Interviewer: What surface does this 71-residue minibinder cover on its target, the bacterial ribonuclease VapC?

The target sequence is: MVLVDTSVWIRFLANRAPFARQLDELLGQGEVCGHDFVMGELLIGDKGGRKQLLADYALMRQAPVVSHREVVEFVRQRRLHGRGIGWIDTHLLASALVSHIKLWTADPRLGEVARDLGIDYE

The starting binder is: MNRAELEAELERLEKILIKLYQLRISNLARDANGDSSKQEKKDAKEAIKEADKLIKFYVGEKKKVLEALGI

The predicted pose of the binder on its target:
Amino acid sequence: MVLVDTSVWIRFLANRAPFARQLDELLGQGEVCGHDFVMGELLIGDKGGRKQLLADYALMRQAPVVSHREVVEFVRQRRLHGRGIGWIDTHLLASALVSHIKLWTADPRLGEVARDLGIDYE
Amino acid sequence: MNRAELEAELERLEKILIKLYQLRISNLARDANGDSSKQEKKDAKEAIKEADKLIKFYVGEKKKVLEALGI
């Protein structure tokens, strides 16, 4: 199971190599893990063509959302602040860690943090 | 089926459904892709229809197992 962040999903939906082929392969294997915050970002970006995809996304296996207070402590403990990653990124990192799965991102800064935590998919 | 067998069957059905949902996402994307050929879109629509049938069947089986478990 791989937690796939919004940056990879957007590139997949835009048919950008290598993301389009690689994510399509993971989907065909049933290895994609969802997250409510990724679904929310994909929903906000929907210009009218994502309704069925988002309905199916919600039915995939979901990583648990870690509570706000636990993510704040995680950011402090692991010193994740000031590294150029967003708040949702910290939630995805926490959810991947507690689920014992890898995080796949196309964002180089989030990828560096995931690698430092030992959970980068690449 | 005893409780342990029902719990194992529920896990099996959930794994099948997760794969079917992800397969449907893949084919929805292929059907919507402007780079897909007419034949590729036709094959994707067929795969979506097949996934729909299988999903309906396995959702029904999952409901039976959940009822037997008292959930």
């Amino acid at each position: 199971m791989v937690l796939v962040d919004t940056s990879v999903w957007i590139r997949f939906l835009a048919n950008r190599a290598p993301f389009a082929r690689q994510l399509d392969e993971l989907l065909g294997q049933g290895e994609v893990c969802g997250h409510d915050f990724v679904m929310g970002e994909l929903l906000i970006g929907d210009k009218g063509g994502r309704k069925q995809l988002l309905a199916d996304y919600a039915l995939m296996r979901q990583a648990p959302v870690v509570s706000h207070r636990e993510v704040v402590e995680f950011v402090r403990q692991r010193r994740l602040h000031g590294r150029g990653i967003g708040w949702i990124d910290t939630h995805l990192l926490a959810s991947a860690l507690v689920s014992h799965i890898k995080l796949w991102t196309a964002d180089p800064r989030l990828g560096e943090v995931a690698r430092d935590l030992g959970i980068d998919y690449e | 089926m005893n409780r342990a067998e029902l719990e194992a069957e529920l896990e099996r059905l959930e794994k099948i459904l997760i794969k079917l949902y992800q397969l449907r996402i893949s084919n929805l994307a292929r059907d919507a892709n402007g780079d897909s050929s007419k034949q590729e879109k036709k094959d994707a629509k067929e795969a979506i229809k097949e996934a729909d049938k299988l999903i309906k069947f396995y959702v029904g089986e999952k409901k039976k197992v959940l009822e037997a478990l008292g959930i």

Designer: Its first helix lies across a mostly helical patch, where target W9, F12, L27, L53 and M60 form a hydrophobic surface bordered by the charged D24, D56 and R61. All structures and outcomes here are computed predictions, not measurements. Each variant is compared with the parent, meaning the best design so far.

Interviewer: Is the interaction with the target likely to be reinforced by Q22->M?

Designer: No, likely undermined. Binder Q22 rests against target L27, G30, V32 and M60 and hydrogen-bonds to the backbone of E31 and V32. Methionine cannot make those bonds, which may matter in this parent, but the variant has no reliable modelled placement to confirm that.

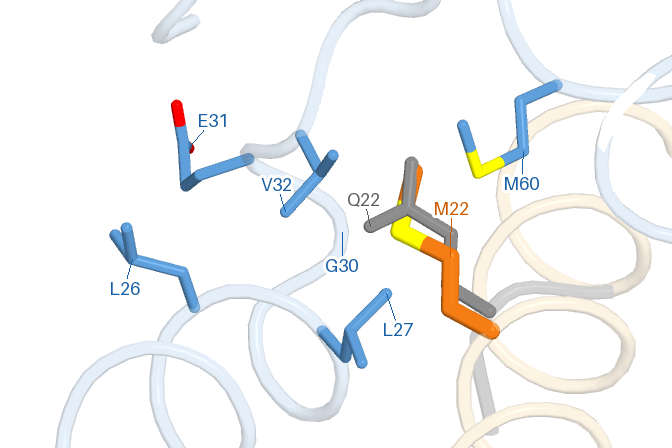
Q22->M near target L27, G30, E31, V32 and M60, with the old side chain gray, the new one orange and target residues blue. Only one of the repeated predictions is pictured each time, with dashes for its possible hydrogen bonds; the text counts only contacts that most of the models share.

Interviewer: What would you expect Q22->T to do to the strength of binding?

Designer: Probably weaken it, so Q22 stays. The binder's position is again uncertain. Threonine is polar, but may be too short to reach the target backbone and fill the space glutamine occupies.

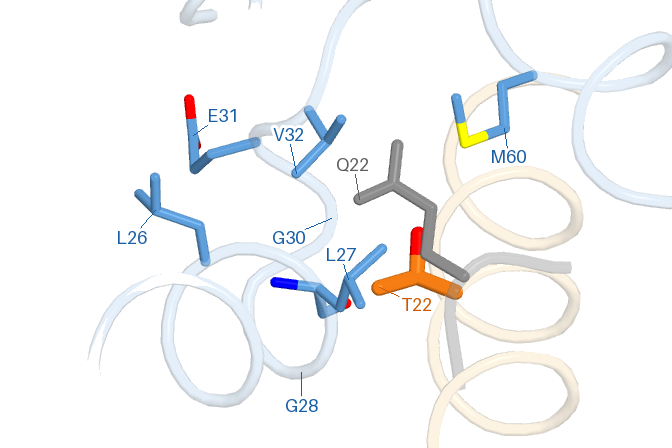
Q22->T laid onto the parent's pose, with target L27, G30, E31, V32 and M60.

Interviewer: Is the K15->D + S26->K variant worth pursuing?

Designer: Yes, it is predicted to bind better and becomes the parent. Binder K15 only grazes target R61, a like charge, whereas D15 forms a salt bridge with it. Binder K26 replaces serine's hydrogen bond to target D24 with a salt bridge and lies against D24 and L27. Binder I25 also gains contact with target Y57. Both substitutions complement the target's charges, so either or both could be responsible.

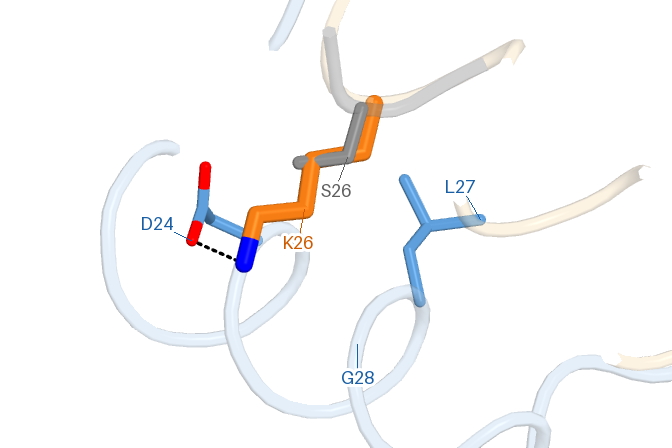
S26->K beside target D24, L27 and G28.

Interviewer: I'm curious whether N33->Y leaves the target bound more firmly than the parent does.

Designer: Yes, far more firmly in the prediction, and it is carried forward. In a binder loop, N33 touches and hydrogen-bonds to target N15. Tyrosine still touches N15, adds contact with target L13 and hydrogen-bonds to the backbone of F12. A large ring with a polar tip seems to suit this partly hydrophobic edge.

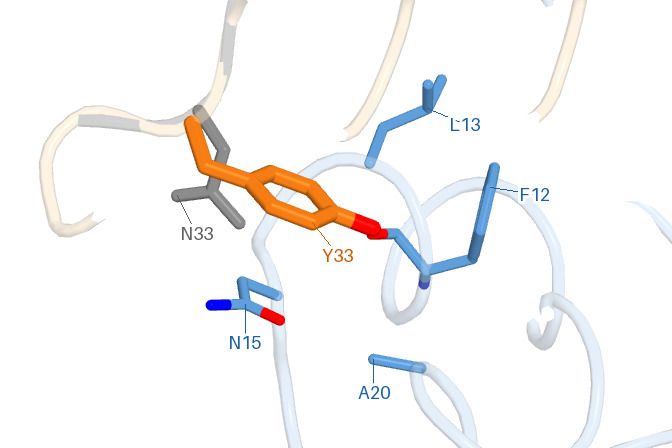
N33->Y among target F12, L13, N15 and A20.

Interviewer: Is R24->G + L28->F something I'd regret ordering?

Designer: Probably; predicted binding gets much worse. In the parent, binder R24 forms a salt bridge with target D56, and binder L28 meets target Q52 and L53. The variant cannot be placed with confidence. Glycine removes the charge and may loosen the helix, while phenylalanine may crowd the site, but their effects cannot be separated.

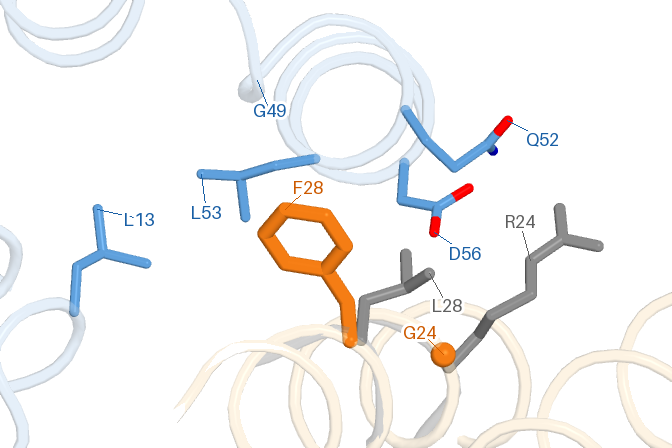
R24->G + L28->F with target L13, Q52, L53 and D56.

Interviewer: Assess whether I25->N damages binding.

Designer: It does; modelled binding suffers badly. Binder I25 sits at the center of the patch, against target W9, L27, L53, D56, Y57 and M60. No dependable pose emerges for asparagine, plausibly because burying a polar amide among mostly hydrophobic side chains is costly.

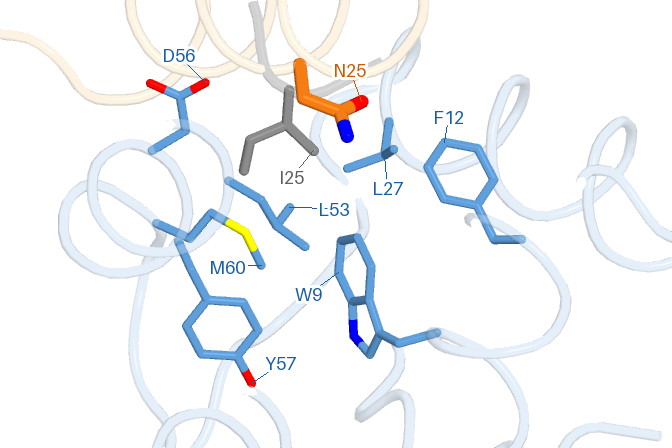
I25->N among target W9, L27, L53, D56, Y57 and M60.

Interviewer: Is Q22->N likely to reinforce the interaction?

Designer: No, it likely undermines it. Asparagine keeps the amide but is one carbon shorter. It still touches target L27 and M60, yet loses G30, V32 and the backbone hydrogen bonds, suggesting that reach matters. Binder I25 also loses target Y57, and binder L28 loses target L53.

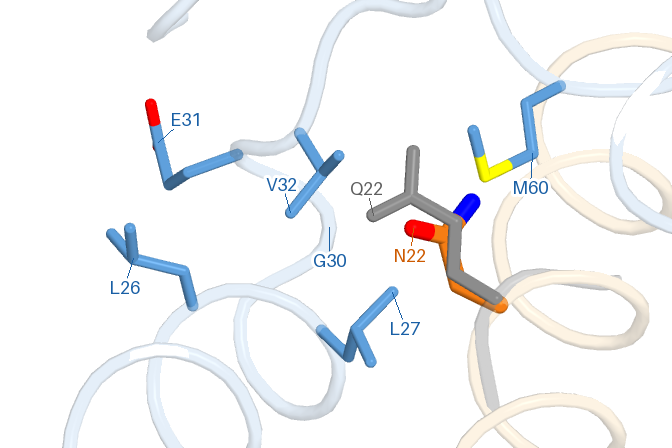
Q22->N near target L27, G30, E31, V32 and M60.

Interviewer: What should L23->F + R30->G do to binding, if anything?

Designer: Probably weaken it. Binder position 23 only brushes target L27 with either side chain, while glycine removes binder R30's salt bridge with target D24. That loss, or glycine's poor fit in a helix, is a plausible cause, though neither substitution appears alone.

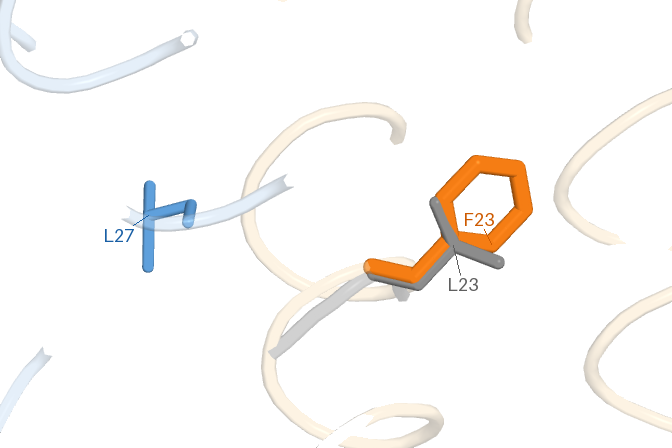
L23->F beside target L27.

Interviewer: Is K26->Y worth pursuing for binding?

Designer: No, it is predicted to bind far worse. Binder K26 lies along target D24, L27 and G28 and pairs its charge with D24. Tyrosine retains only contact with D24, without the salt bridge, and binder I25 loses target Y57. A flexible, positive side chain appears to fit here much better than a neutral ring.

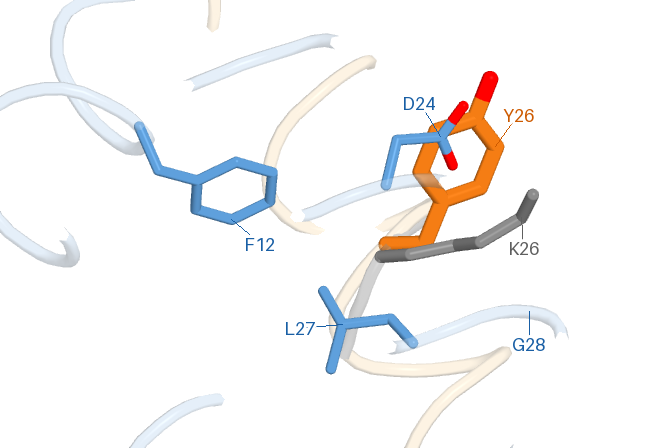
K26->Y with target F12, D24, L27 and G28.

Interviewer: Does L28->M leave the target more firmly bound?

Designer: No, about as firmly in the prediction, so the parent stays. Methionine keeps leucine's contact with target Q52 and exchanges L53 for D56, while binder I25 loses target Y57. These shifts seem to cost little overall.

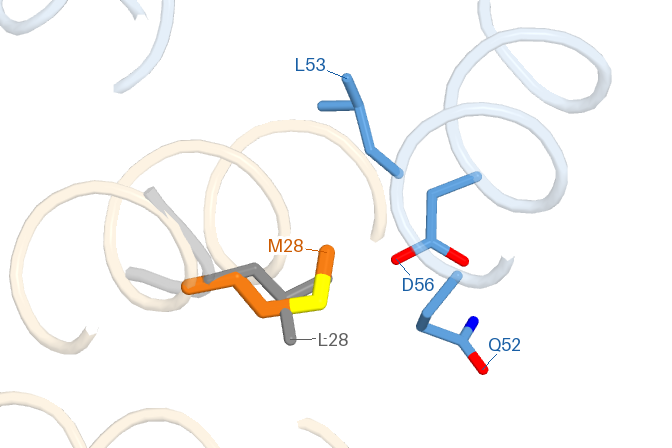
L28->M near target Q52, L53 and D56.

Interviewer: Would I regret ordering Y21->F?

Designer: Probably; computed binding gets worse. Binder Y21 leans on target D56 and L59, whereas phenylalanine meets only L59. Binder L28 also loses target L53. The hydroxyl may help the ring extend toward the polar D56, although no hydrogen bond is modelled there.

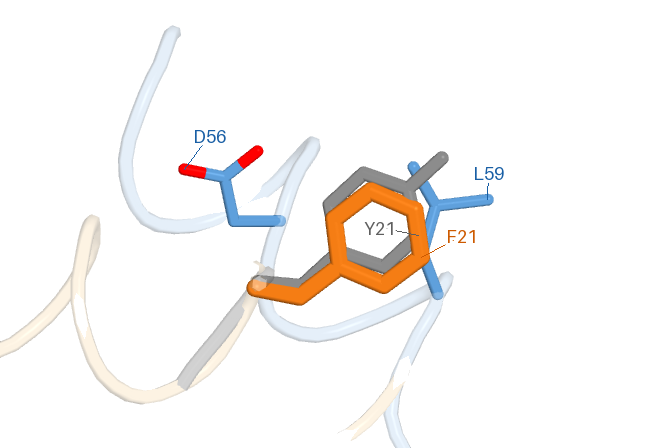
Y21->F beside target D56 and L59.

Interviewer: Does I18->S damage binding?

Designer: It doesn't; predicted binding improves, and this becomes the parent. Binder I18 simply rests against target R61. Serine touches both M60 and R61 and hydrogen-bonds to the R61 backbone. Binder E11 gains a salt bridge and a backbone hydrogen bond with that arginine, and binder K19 meets target G30. A small polar residue may let this end settle closer, outweighing the contacts lost between binder I25 and target M60 and between binder L28 and target L53.

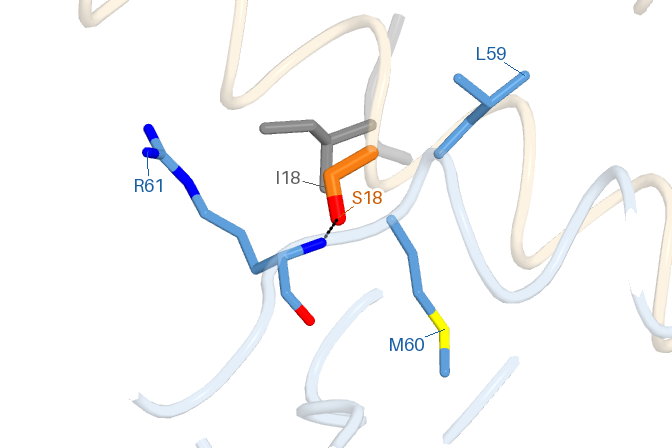
I18->S with target L59, M60 and R61.

Interviewer: Is the interaction likely to be reinforced by L23->I + A29->M?

Designer: No, likely left as is, and neither is kept. Binder position 23 still hardly reaches the target. Binder M29 keeps alanine's contact with target F12 and adds L13, but the contacts don't explain why that brings no net benefit.

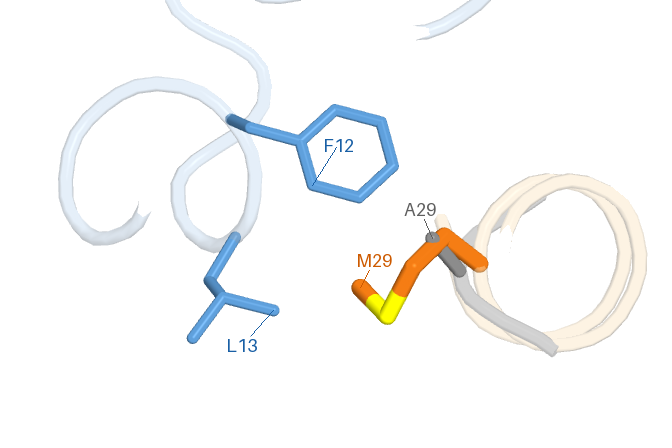
A29->M beside target F12 and L13.

Interviewer: What do you expect L28->V to do to binding strength?

Designer: Probably nothing much, so leucine stays. Both side chains touch only target Q52 in this parent, and binder L23 picks up target G28. Together with the methionine variant, this suggests that binder position 28 accepts various moderately sized hydrophobic residues.

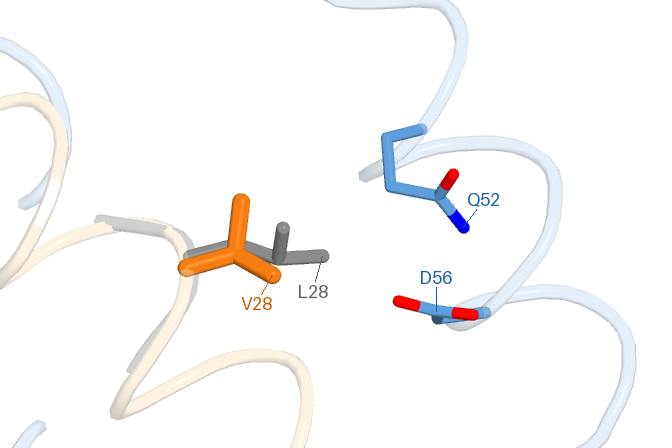
L28->V near target Q52 and D56.

Interviewer: Is the E14->D variant worth pursuing?

Designer: Not for binding; the prediction is about unchanged. Binder E14 forms a salt bridge with target R61, which the shorter aspartate scarcely reaches, and binder E11 loses its backbone hydrogen bond. E11 still pairs its charge with R61, perhaps making the bridge from position 14 dispensable.

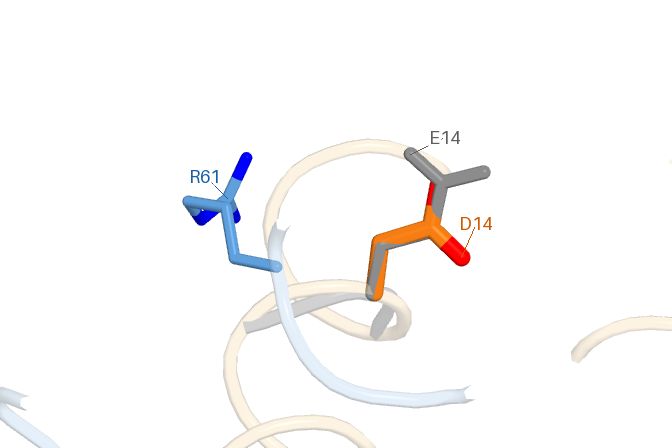
E14->D beside target R61.

Interviewer: I'm curious whether Q22->M, made on the current parent, holds the target more firmly.

Designer: No, it is expected to hold about as firmly, and Q22 stays. Methionine preserves contact with target L27, G30, V32 and M60 without glutamine's hydrogen bonds. Binder E11 loses its backbone hydrogen bond, and binder K19 loses target G30. Since this substitution is unfavorable in the starting design, the interactions added since may make filling the space sufficient.

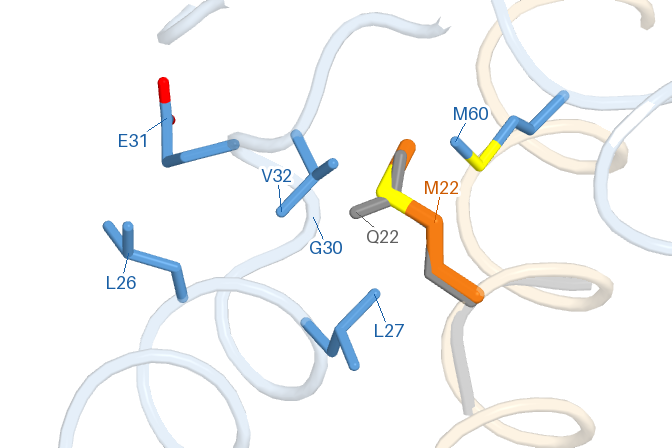
Q22->M among target L27, G30, E31, V32 and M60.

Interviewer: Is E11->Y + Q22->V something I'd regret, binding-wise?

Designer: Probably; predicted binding gets far worse. Tyrosine gives up binder E11's bonds to target R61 and finds no stable partner. Valine keeps target L27 and M60 but loses G30, V32 and the backbone hydrogen bonds. Binder S18 and K19 lose packing too, although binder L28 regains target L53. This end of the helix seems to loosen, and either substitution could contribute.

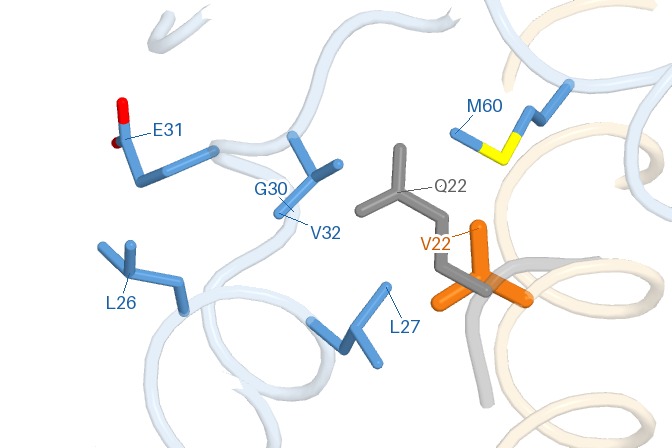
Q22->V near target L27, G30, E31, V32 and M60.

Interviewer: Assess whether E11->D damages binding.

Designer: It doesn't; computed binding is stable, and the parent stands. Aspartate keeps both the salt bridge and the backbone hydrogen bond with target R61, so either acidic side chain appears to serve.

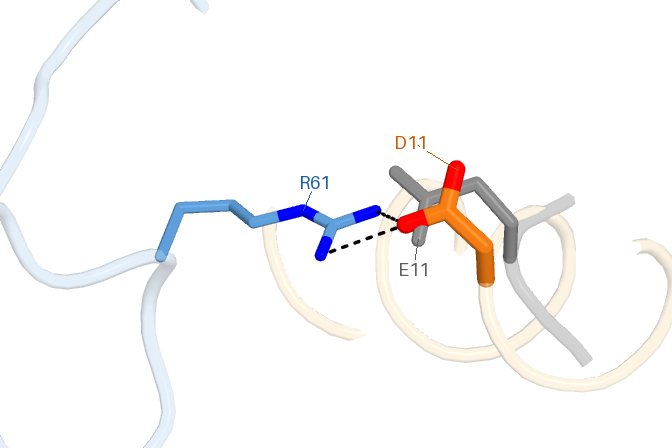
E11->D beside target R61.

Interviewer: Is K19->N + I25->V likely to reinforce the interaction?

Designer: No, it likely leaves it as is, so neither is kept. Valine meets target W9, L27, L53 and D56 just as isoleucine does, apparently preserving the hydrophobic center. Binder N19 only skims target G30, where lysine rests against it, and binder E11 loses its backbone hydrogen bond, at little evident cost.

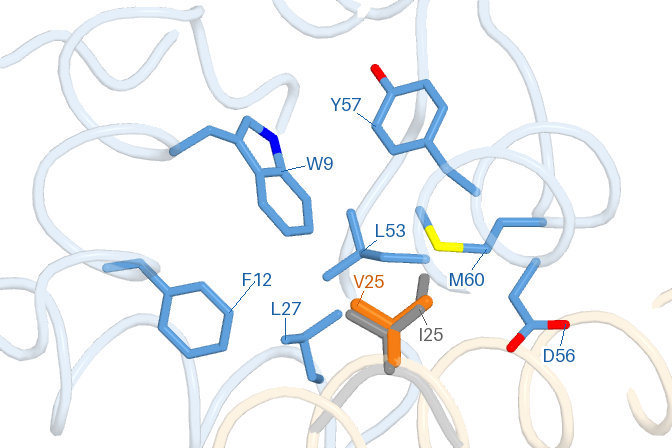
I25->V among target W9, L27, L53 and D56.

Interviewer: Which design comes out best overall?

Designer: The one carrying K15->D + I18->S + S26->K + N33->Y. It is predicted to bind far better than the start, with a confidently modelled interface.

Its sequence is: MNRAELEAELERLEDILSKLYQLRIKNLARDAYGDSSKQEKKDAKEAIKEADKLIKFYVGEKKKVLEALGI

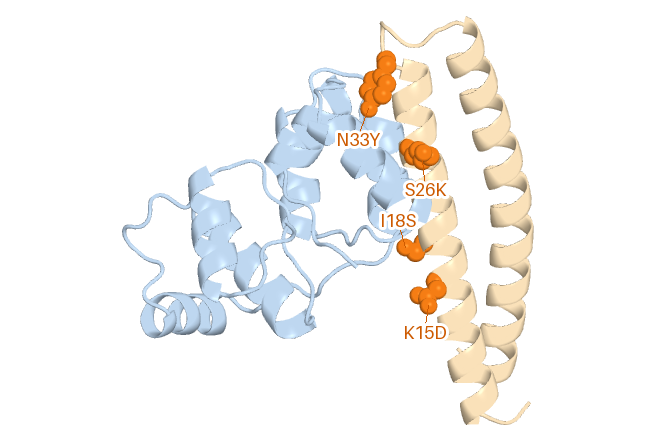
The whole final complex, with the target pale blue, the binder pale orange and side chains that differ from the start as orange spheres.

Interviewer: What does this target want from a binder?

Designer: The predictions favor a helix with a hydrophobic center and complementary charges around it. Binder position 25 suits isoleucine or valine against target W9, L27 and L53. Binder position 22 needs enough length to reach target G30 and V32: glutamine is the dependable choice, with methionine matching it only in the later parent. Tyrosine is preferred to phenylalanine at binder position 21.

At one end, a binder tyrosine at 33 engages target F12, L13 and N15 and gives the largest predicted gain. At the other, target R61 favors a small hydrogen-bonding serine at binder position 18 and acidic residues nearby, as at 11. Binder D15 has no steady contact in the final model, so its own contribution is uncertain. Along the sides, binder K26 and R30 pair with target D24, and binder R24 pairs with target D56.

Binder positions 14 and 28 tolerate modest changes, as do 19, 23 and 29 in the combinations tried. The predictions argue against asparagine at 25, short side chains at 22, tyrosine at 26 and, with less certainty because those substitutions come paired with others, removing the charges at 11, 24 or 30.